Student: The target is abnormal spindle-like microcephaly-associated protein ASH domain-containing protein: MKIFKDPDLKEEIKAINFGKVKVGQSKEVTVWLLNDSKGILTNLAFEFSSPLPPSEKIEVVKAPVTIQPGKAEPLTLRWRPSAKFEQALEIGIRVTGEIVYVAKRKIEVEEEVKK

The starting antibody Fv, numbered sequentially along each chain, is: VH: QVQLVQSGAEVKKPGSSVKVSCKASGYTFTDYFMHWVRQAPGQGLEWIGYIFPKLDLAEYNQKFKDKATITADESTNTAYMELSSLRSEDTAVYYCARGYNSLDYWGQGTLVTVSS VL: DIQMTQSPSTLSASVGDRVTITCSASSSGSFLHWYQQKPGKAPKLLIYTTSKLASGVPARFSGSGSGTEFTLTISSLQPDDFATYYCHQRNANLPTFGQGTKVEVK

A model of the two together, with the target as the first chain:
């Protein structure tokens, strides 16, 4: 899985930057998740590593249900601080899920070559 | 710095096949998608397909699914497109181009002429 | 699949004119890209993701739009801008190009 700042996949990122946001305001950030595996990525879950206290949550506004091999899909997150945070917020993200491979079955492959 | 260099022009008879090459340099070949686009004389641009070399994953325009085969050789940083069962309507300039959505670097084009 | 229709097919203009080319998509949800092509040359990326200027492209070029309607604008046409322009989209579906707009000397 690679994560990009832009839909054209020009800038890969390792962390998501919200910058500084005032209490009473919100910030949405959209990133693009590239499935660089050969299977379909499904049952996605998102885990954030952030300096925020546990009472401050990063919202998932929009997320993909599945990501096909070689495709990138948008993930939109929102931060609405309820308490002042003096620093620009940057978070880590861990994407977990299930990779499903489409099996091809060659029906005639197991037939012995007949005389 | 990014450069895509295509093989030279080809003259082919109907029913034959042709394999066009696109050698990439100046970037990590396996990290980027490579597209093939054709332009018939006096016509617009038509997308054929792409390959993602990291996955050896090719996808095609339905129109070209039985006509084109796109491959990549990571050891030479080269993408290939083979066109089979050539017809006069396949006469065109064929471009390789790099990108996921937008195509930011293009090869110089390869003219394939199909005539009796 | 998404059909891309450009307007006009041909445009006659003079140096210094403001030129506007439109591109209509048959359905929404795409980011649009613009290319310039001169005779005998490969296309060159001008605008990507609707409005972002590609590296080395002069600031007189701009792109805008949303949904199904997009525009490429040349604020003051220069001699180097006489060319054919293509819009292009890709998202989850088949990539498609518009039919092209030729900008020629009036």
């Amino acid at each position: 899985m690679k994560i990009f700042k832009d839909p054209d996949l020009k800038e890969e990122i390792k962390a998501i930057n919200f910058g500084k946001v005032k209490v009473g305001q919100s910030k949405e950030v959209t990133v693009w998740l590239l499935n660089d595996s050969k299977g379909i990525l499904t049952n996605l879950a998102f885990e954030f590593s952030s300096p925020l206290p546990p009472s401050e949550k990063i919202e998932v506004v929009k997320a993909p249900v599945t990501i096909q091999p070689g495709k990138a899909e948008p993930l939109t997150l929102r931060w609405r601080p309820s308490a002042k945070f003096e620093q620009a917020l940057e978070i880590g993200i861990r994407v977990t899920g299930e990779i499903v491979y489409v099996a091809k079955r060659k029906i005639e492959v197991e037939e012995e070559v007949k005389k | 710095q990014v450069q895509l260099v295509q093989s030279g022009a080809e003259v082919k008879k109907p029913g034959s096949s042709v394999k066009v090459s696109c050698k990439a340099s100046g970037y990590t070949f396996t990290d980027y998608f490579m597209h093939w686009v054709r332009q018939a004389p006096g016509q617009g641009l038509e997308w054929i397909g792409y390959i993602f070399p990291k996955l050896d994953l090719a996808e095609y325009n339905q129109k070209f699914k039985d006509k084109a085969t796109i491959t990549a050789d990571e050891s030479t940083n080269t993408a290939y497109m083979e066109l089979s069962s050539l017809r006069s309507e396949d006469t065109a300039v064929y471009y390789c181009a790099r990108g996921y959505n937008s195509l930011d670097y293009w090869g110089q084009g390869t003219l394939v002429t199909v005539s009796s | 699949d998404i059909q891309m229709t450009q307007s006009p097919s041909t445009l006659s203009a003079s140096v210094g004119d403001r030129v506007t080319i439109t591109c209509s998509a048959s359905s929404s949800g795409s980011f649009l890209h613009w290319y310039q092509q001169k005779p005998g040359k490969a296309p060159k990326l001008l605008i990507y993701t609707t409005s972002k200027l590609a590296s080395g492209v002069p600031a007189r070029f701009s792109g805008s739009g949303s949904g199904t309607e997009f525009t490429l604008t040349i604020s003051s046409l220069q001699p180097d801008d006489f060319a054919t322009y293509y819009c292009h989209q890709r998202n989850a579906n088949l990539p498609t190009f518009g039919q092209g707009t030729k900008v020629e000397v009036k």

Tutor: Every structure and binding outcome here is a prediction, with no measurement behind it.

Student: What does heavy-chain Phe52Gln + Leu57Phe do in the first trial?

Tutor: It is a far poorer predicted binder. Position 52 loses its packing against target Asp36 and Gly70, position 57 leaves target Pro69, and heavy-chain Lys54 loses its salt bridge to target Asp36. The starting design remains the template, the best so far.

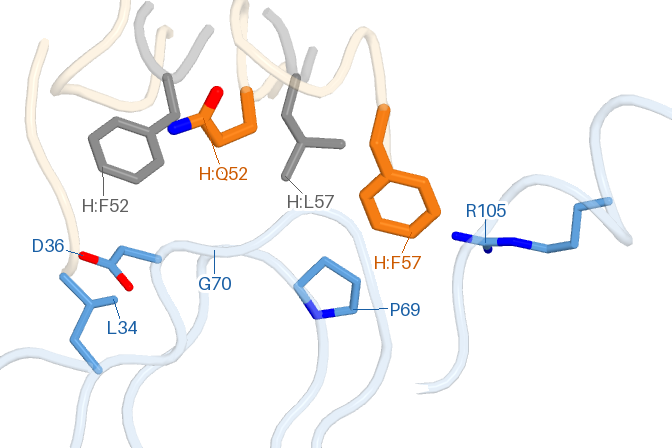
Heavy-chain Phe52Gln + Leu57Phe near target Asp36, Pro69 and Gly70, with old side chains gray, new ones orange and target residues blue. Here and below, any dashes link polar atoms that lie close in one sampled model; the text counts only contacts that most of the models share.

Student: And heavy-chain Asp104Glu + light-chain Phe31Leu + Tyr48Met?

Tutor: The modelled interface deteriorates sharply. In the template, Asp104 pairs with target Lys10, while the light-chain rings cover target Pro7, Asp8 and Lys10. The variant cannot be placed reliably, so its contacts are unknown.

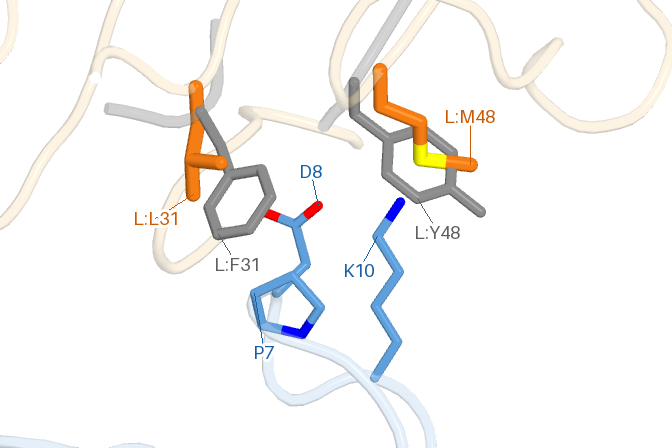
Light-chain Tyr48Met + Phe31Leu beside target Pro7, Asp8 and Lys10.

Student: How about heavy-chain Asp31Phe + light-chain Phe31Gln + Arg90Leu?

Tutor: That is predicted to be severely damaging. It removes a positive charge near target Lys71, but also the acid paired with target Lys2 and the ring against target Pro7. No dependable binding arrangement emerges to show which matters.

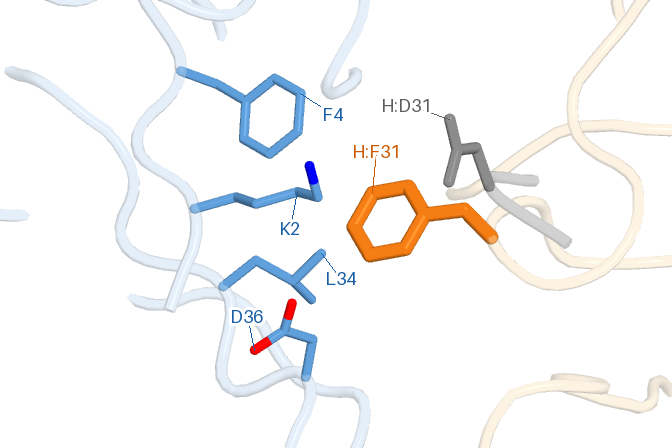
Heavy-chain Asp31Phe with target Lys2, Phe4, Leu34 and Asp36.

Student: What follows from heavy-chain Glu59Leu + Tyr100Lys?

Tutor: It is computed to be highly unfavorable, with an uncertain docking position. Leucine cannot keep Glu59's salt bridge to target Lys71. Lysine replaces a tyrosine that lies against target Leu9, Lys71 and Ala72 and hydrogen-bonds to the Ala72 backbone.

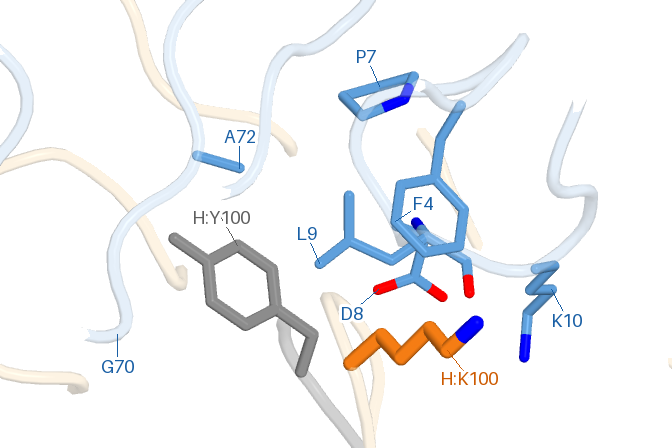
Heavy-chain Tyr100Lys, laid onto the template's pose, near target Leu9 and Ala72.

Student: And heavy-chain Phe33Tyr + Leu55Phe + Asp104Ala?

Tutor: This is predicted to weaken binding greatly. Phe33 originally rests on target Gly70, and Leu55 on target Asp36 and Ser37. Alanine cannot form Asp104's salt bridge to target Lys10, a plausible cost, though the new geometry is too uncertain to interpret.

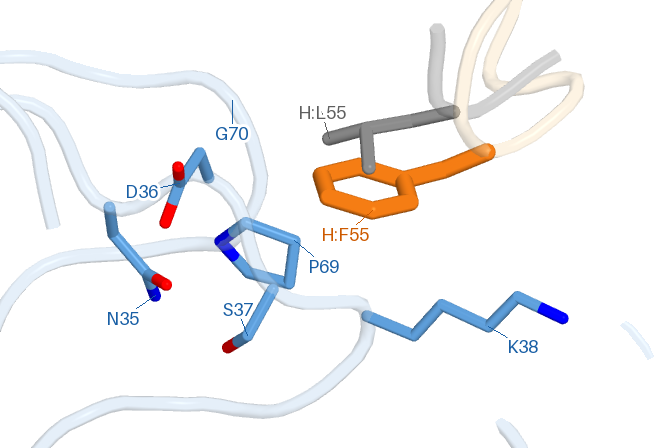
Heavy-chain Leu55Phe among target Asp36, Ser37, Lys38 and Pro69.

Student: What about heavy-chain Asp31Asn + Lys54Arg?

Tutor: It is a poorer predicted binder. Neutral Asn31 only grazes target Lys2. Arg54 stays near that lysine's like charge and still touches target Asp36, but without the salt bridge. Heavy-chain Phe52 also leaves Asp36, and light-chain Tyr48 leaves target Asp8.

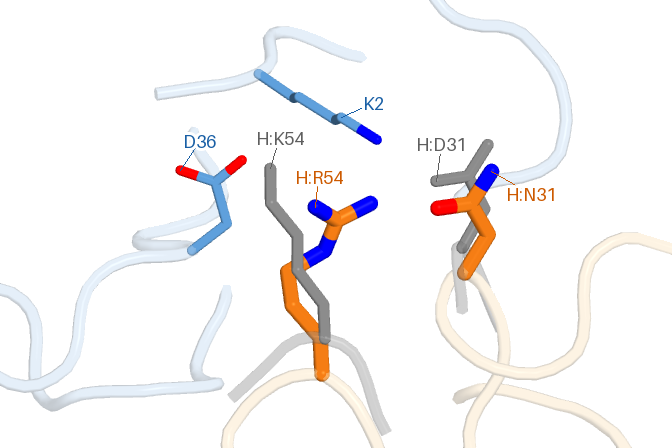
Heavy-chain Lys54Arg + Asp31Asn beside target Lys2 and Asp36.

Student: How does heavy-chain Phe52Tyr + light-chain Arg90Lys fare?

Tutor: The modelled interface improves, and this becomes the template. Tyr52 preserves the ring packing on target Asp36 and Gly70. Arg90 sits near target Lys71, whereas Lys90 makes no lasting contact. Less repulsion may help, but neither mutation is tested alone.

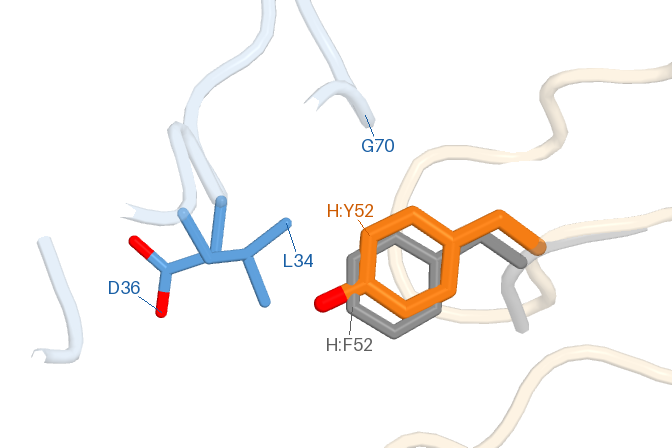
Heavy-chain Phe52Tyr with target Leu34, Asp36 and Gly70.

Student: And heavy-chain Leu103Phe + light-chain Phe31Tyr?

Tutor: The pair is predicted to be advantageous, and both join the template. Neither residue at 103 consistently touches the target, and Tyr31 lies on target Pro7 as phenylalanine does. The contacts do not explain the gain.

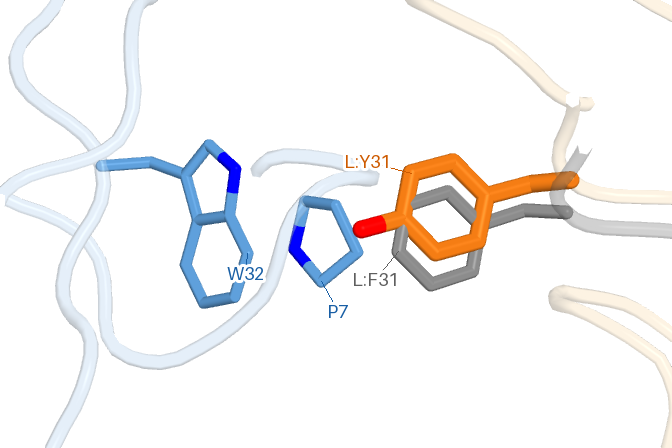
Light-chain Phe31Tyr near target Pro7 and Trp32.

Student: What happens with heavy-chain Glu59Tyr + Tyr100Val?

Tutor: It is a much poorer predicted binder, with no trustworthy placement. The acid facing target Lys71 is gone again, and valine is probably too short to span target Leu9 and Ala72. Either change could be responsible.

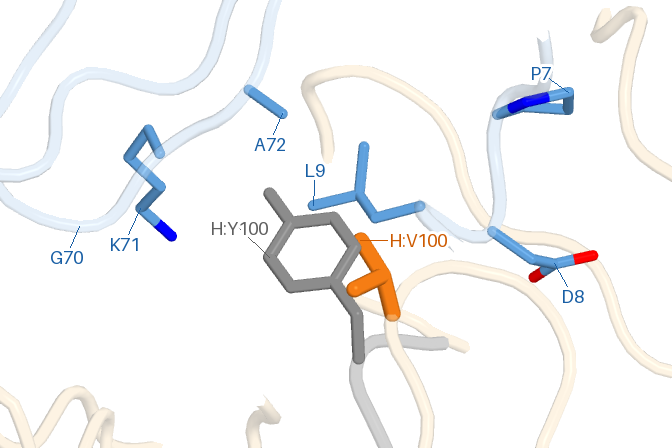
Heavy-chain Tyr100Val near target Leu9, Lys71 and Ala72.

Student: And heavy-chain Tyr32Gln + Leu55Ile + light-chain Gly29Val?

Tutor: This is predicted to strengthen binding, and all three enter the template. Leu55 by now touches target Asp36, Ser37, Lys38 and Pro69; isoleucine, branching nearer the backbone, keeps all but Asp36. Positions 32 and 29 have no stable target contact before or after, so the cause is unclear.

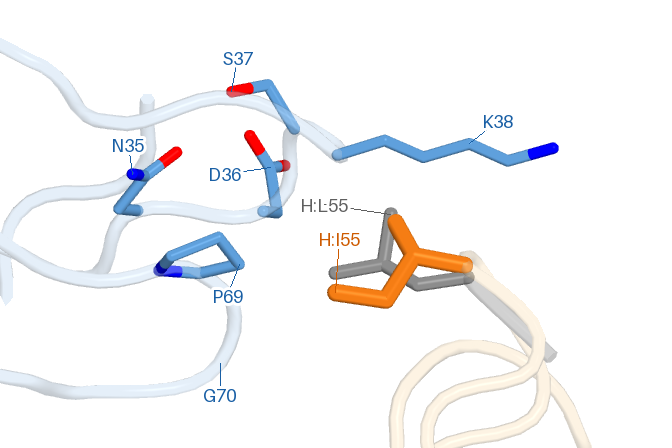
Heavy-chain Leu55Ile among target Asp36, Ser37, Lys38 and Pro69.

Student: What does heavy-chain Leu57Pro + light-chain Tyr31Phe do?

Tutor: It is computed to be unfavorable. Proline loses leucine's contact with target Pro69 and may constrain the loop, while heavy-chain Ile55 picks up target Asp36. Phe31 still meets target Pro7, though the missing hydroxyl could matter too.

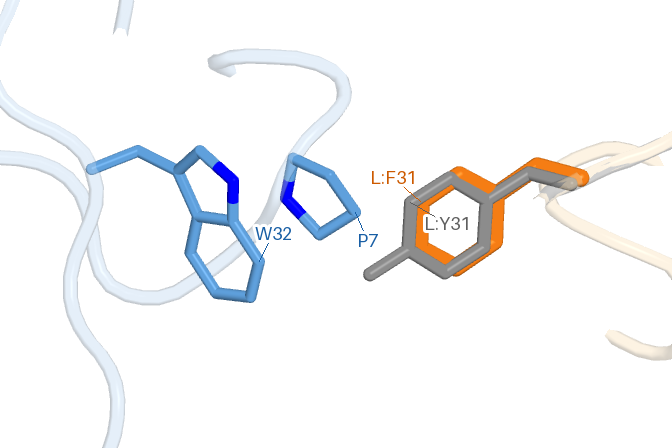
Light-chain Tyr31Phe beside target Pro7 and Trp32.

Student: How about heavy-chain Leu57Val + Tyr100Met?

Tutor: The modelled interface deteriorates badly. The shorter valine misses target Pro69. Met100 reaches target Leu9 and Leu34 but lacks tyrosine's hydrogen bond to target Ala72. Heavy-chain Phe33 leaves target Gly70, and heavy-chain Tyr50 and Asn101 lose their hydrogen bonds to target Lys71 and Pro7, respectively.

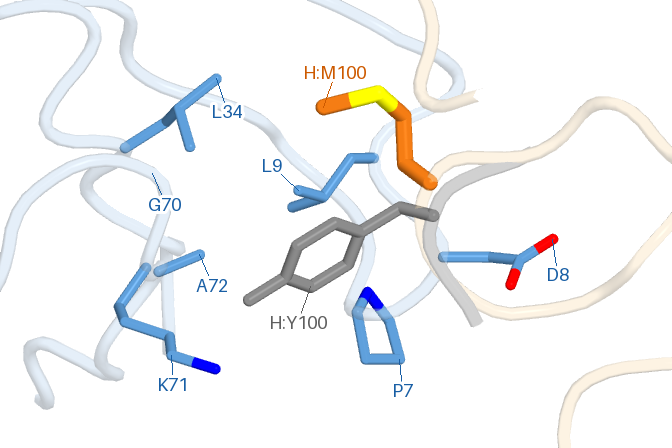
Heavy-chain Tyr100Met with target Leu9, Leu34 and Ala72.

Student: And heavy-chain Tyr52Ser + Asn101Leu + light-chain Thr49Arg?

Tutor: Together they are predicted to be very damaging. Arg49 turns a glancing contact into a salt bridge with target Asp8, but Ser52 loses target Asp36 and Gly70. Leu101 touches target Pro7 and Asp8 without asparagine's hydrogen bonds, and heavy-chain Ser102 stops bonding to Asp8. The new charge pair apparently cannot compensate.

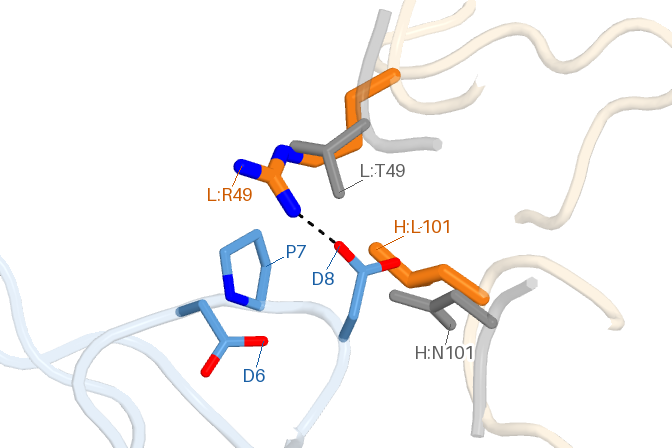
Light-chain Thr49Arg + heavy-chain Asn101Leu near target Asp6, Pro7 and Asp8.

Student: What comes of heavy-chain Tyr100Arg + Asn101Asp?

Tutor: It is predicted to weaken binding. Arg100 gives up target Ala72, lying against target Phe4 and Leu9 and bonding to the Leu9 backbone. Asp101 loses the hydrogen bonds to target Pro7 and Asp8, and its negative charge probably repels Asp8.

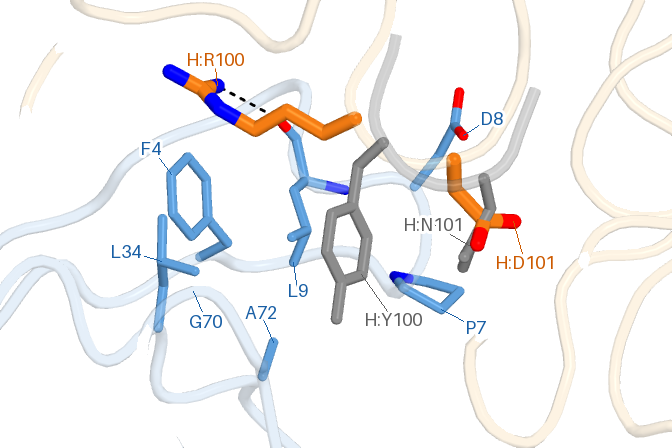
Heavy-chain Tyr100Arg + Asn101Asp with target Phe4, Pro7, Asp8, Leu9 and Ala72.

Student: And heavy-chain Tyr50Phe + Ile55Phe + light-chain Lys52Ser?

Tutor: That is computed to be strongly unfavorable. Without the hydroxyl, Phe50 cannot hydrogen-bond to target Lys71. Phe55 trades target Pro69 for Asp36, and Ser52 drops a faint contact with target Asp6. Both trials containing Phe55 fare badly, hinting at excess bulk, but neither isolates it.

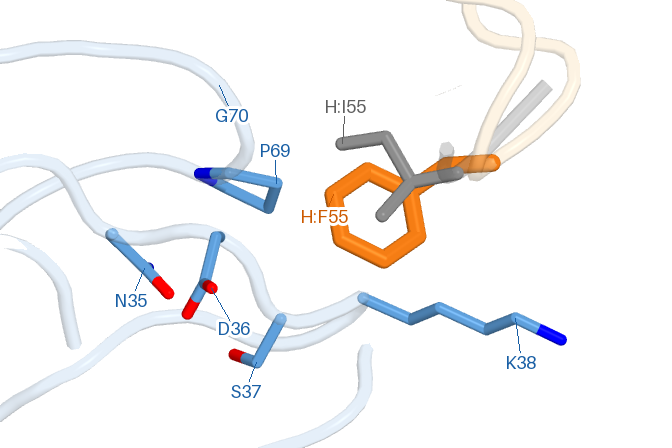
Heavy-chain Ile55Phe among target Asp36, Ser37, Lys38 and Pro69.

Student: What about heavy-chain Leu57Phe + Ser102Asn?

Tutor: It is a poorer predicted binder. Phe57 keeps target Pro69, and Asn102 hydrogen-bonds to target Asp8 and Lys10. Light-chain Thr49 also gains a bond to Asp8, but the backbones of heavy-chain 101 and 102 lose theirs, suggesting that side-chain bonds substitute poorly.

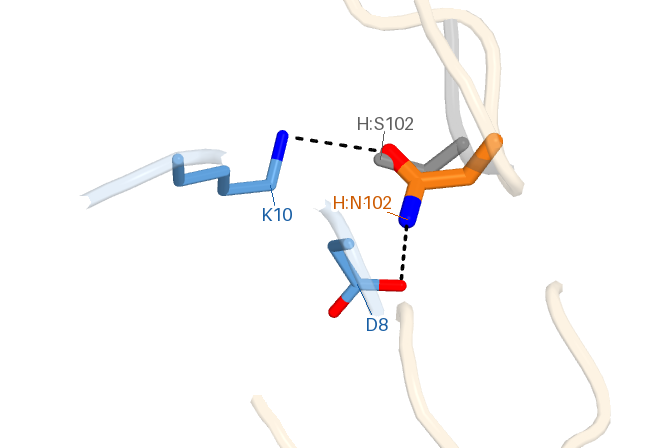
Heavy-chain Ser102Asn beside target Asp8 and Lys10.

Student: And heavy-chain Asp31Thr + Tyr50Arg?

Tutor: It is predicted to be tolerated, about level with the template, which stays. Thr31 loses the salt bridge and merely brushes target Lys2. Arg50 swaps the hydrogen bond to target Lys71 for one to the target Gly70 backbone, while bringing like charge near Lys71. Gains and losses may cancel.

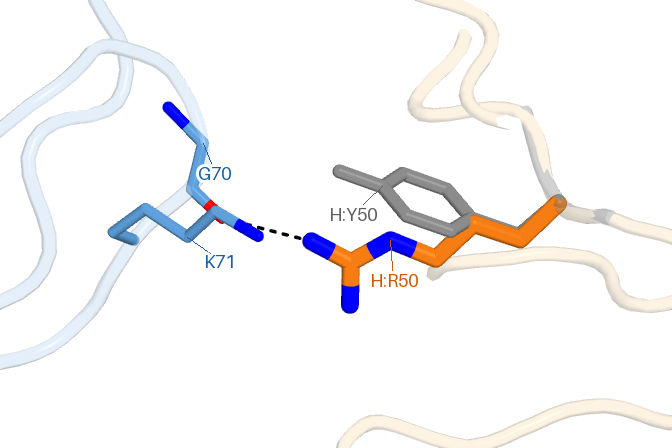
Heavy-chain Tyr50Arg near target Gly70 and Lys71.

Student: Which design is best overall?

Tutor: The one carrying heavy-chain Tyr32Gln + Phe52Tyr + Leu55Ile + Leu103Phe and light-chain Gly29Val + Phe31Tyr + Arg90Lys. It has a confidently modelled interface and is a far better predicted binder than the start: VH: QVQLVQSGAEVKKPGSSVKVSCKASGYTFTDQFMHWVRQAPGQGLEWIGYIYPKIDLAEYNQKFKDKATITADESTNTAYMELSSLRSEDTAVYYCARGYNSFDYWGQGTLVTVSS VL: DIQMTQSPSTLSASVGDRVTITCSASSSVSYLHWYQQKPGKAPKLLIYTTSKLASGVPARFSGSGSGTEFTLTISSLQPDDFATYYCHQKNANLPTFGQGTKVEVK

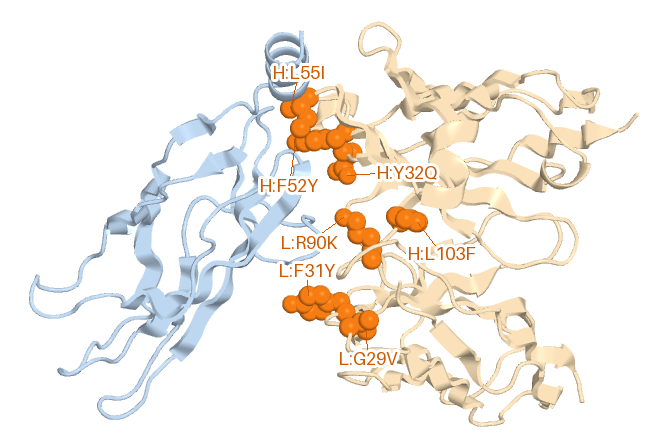
The final complex, with the target pale blue, the binder pale orange and side chains that differ from the start as orange spheres.

Student: So what does this target want from a binder?

Tutor: The predictions favor rings at heavy-chain 33 and 52 over target Gly70, and aliphatic side chains at heavy-chain 55 and 57 around target Pro69. They favor heavy-chain Tyr100 against target Leu9 and Ala72, followed by small, polar Asn101 and Ser102 bonding to target Pro7 and Asp8. Light-chain Tyr31 and Tyr48 cover target Pro7 and Lys10.

They also favor complementary charges: heavy-chain Lys54, Glu59 and Asp104 facing target Asp36, Lys71 and Lys10, respectively. Heavy-chain 31 and 50 look more flexible.

Since every trial combines mutations, these preferences are inferences. On the heavy chain, the predictions argue against removing the rings at 52 and 100, changing the acids at 59 and 104, enlarging 55, or placing an acid beside target Asp8.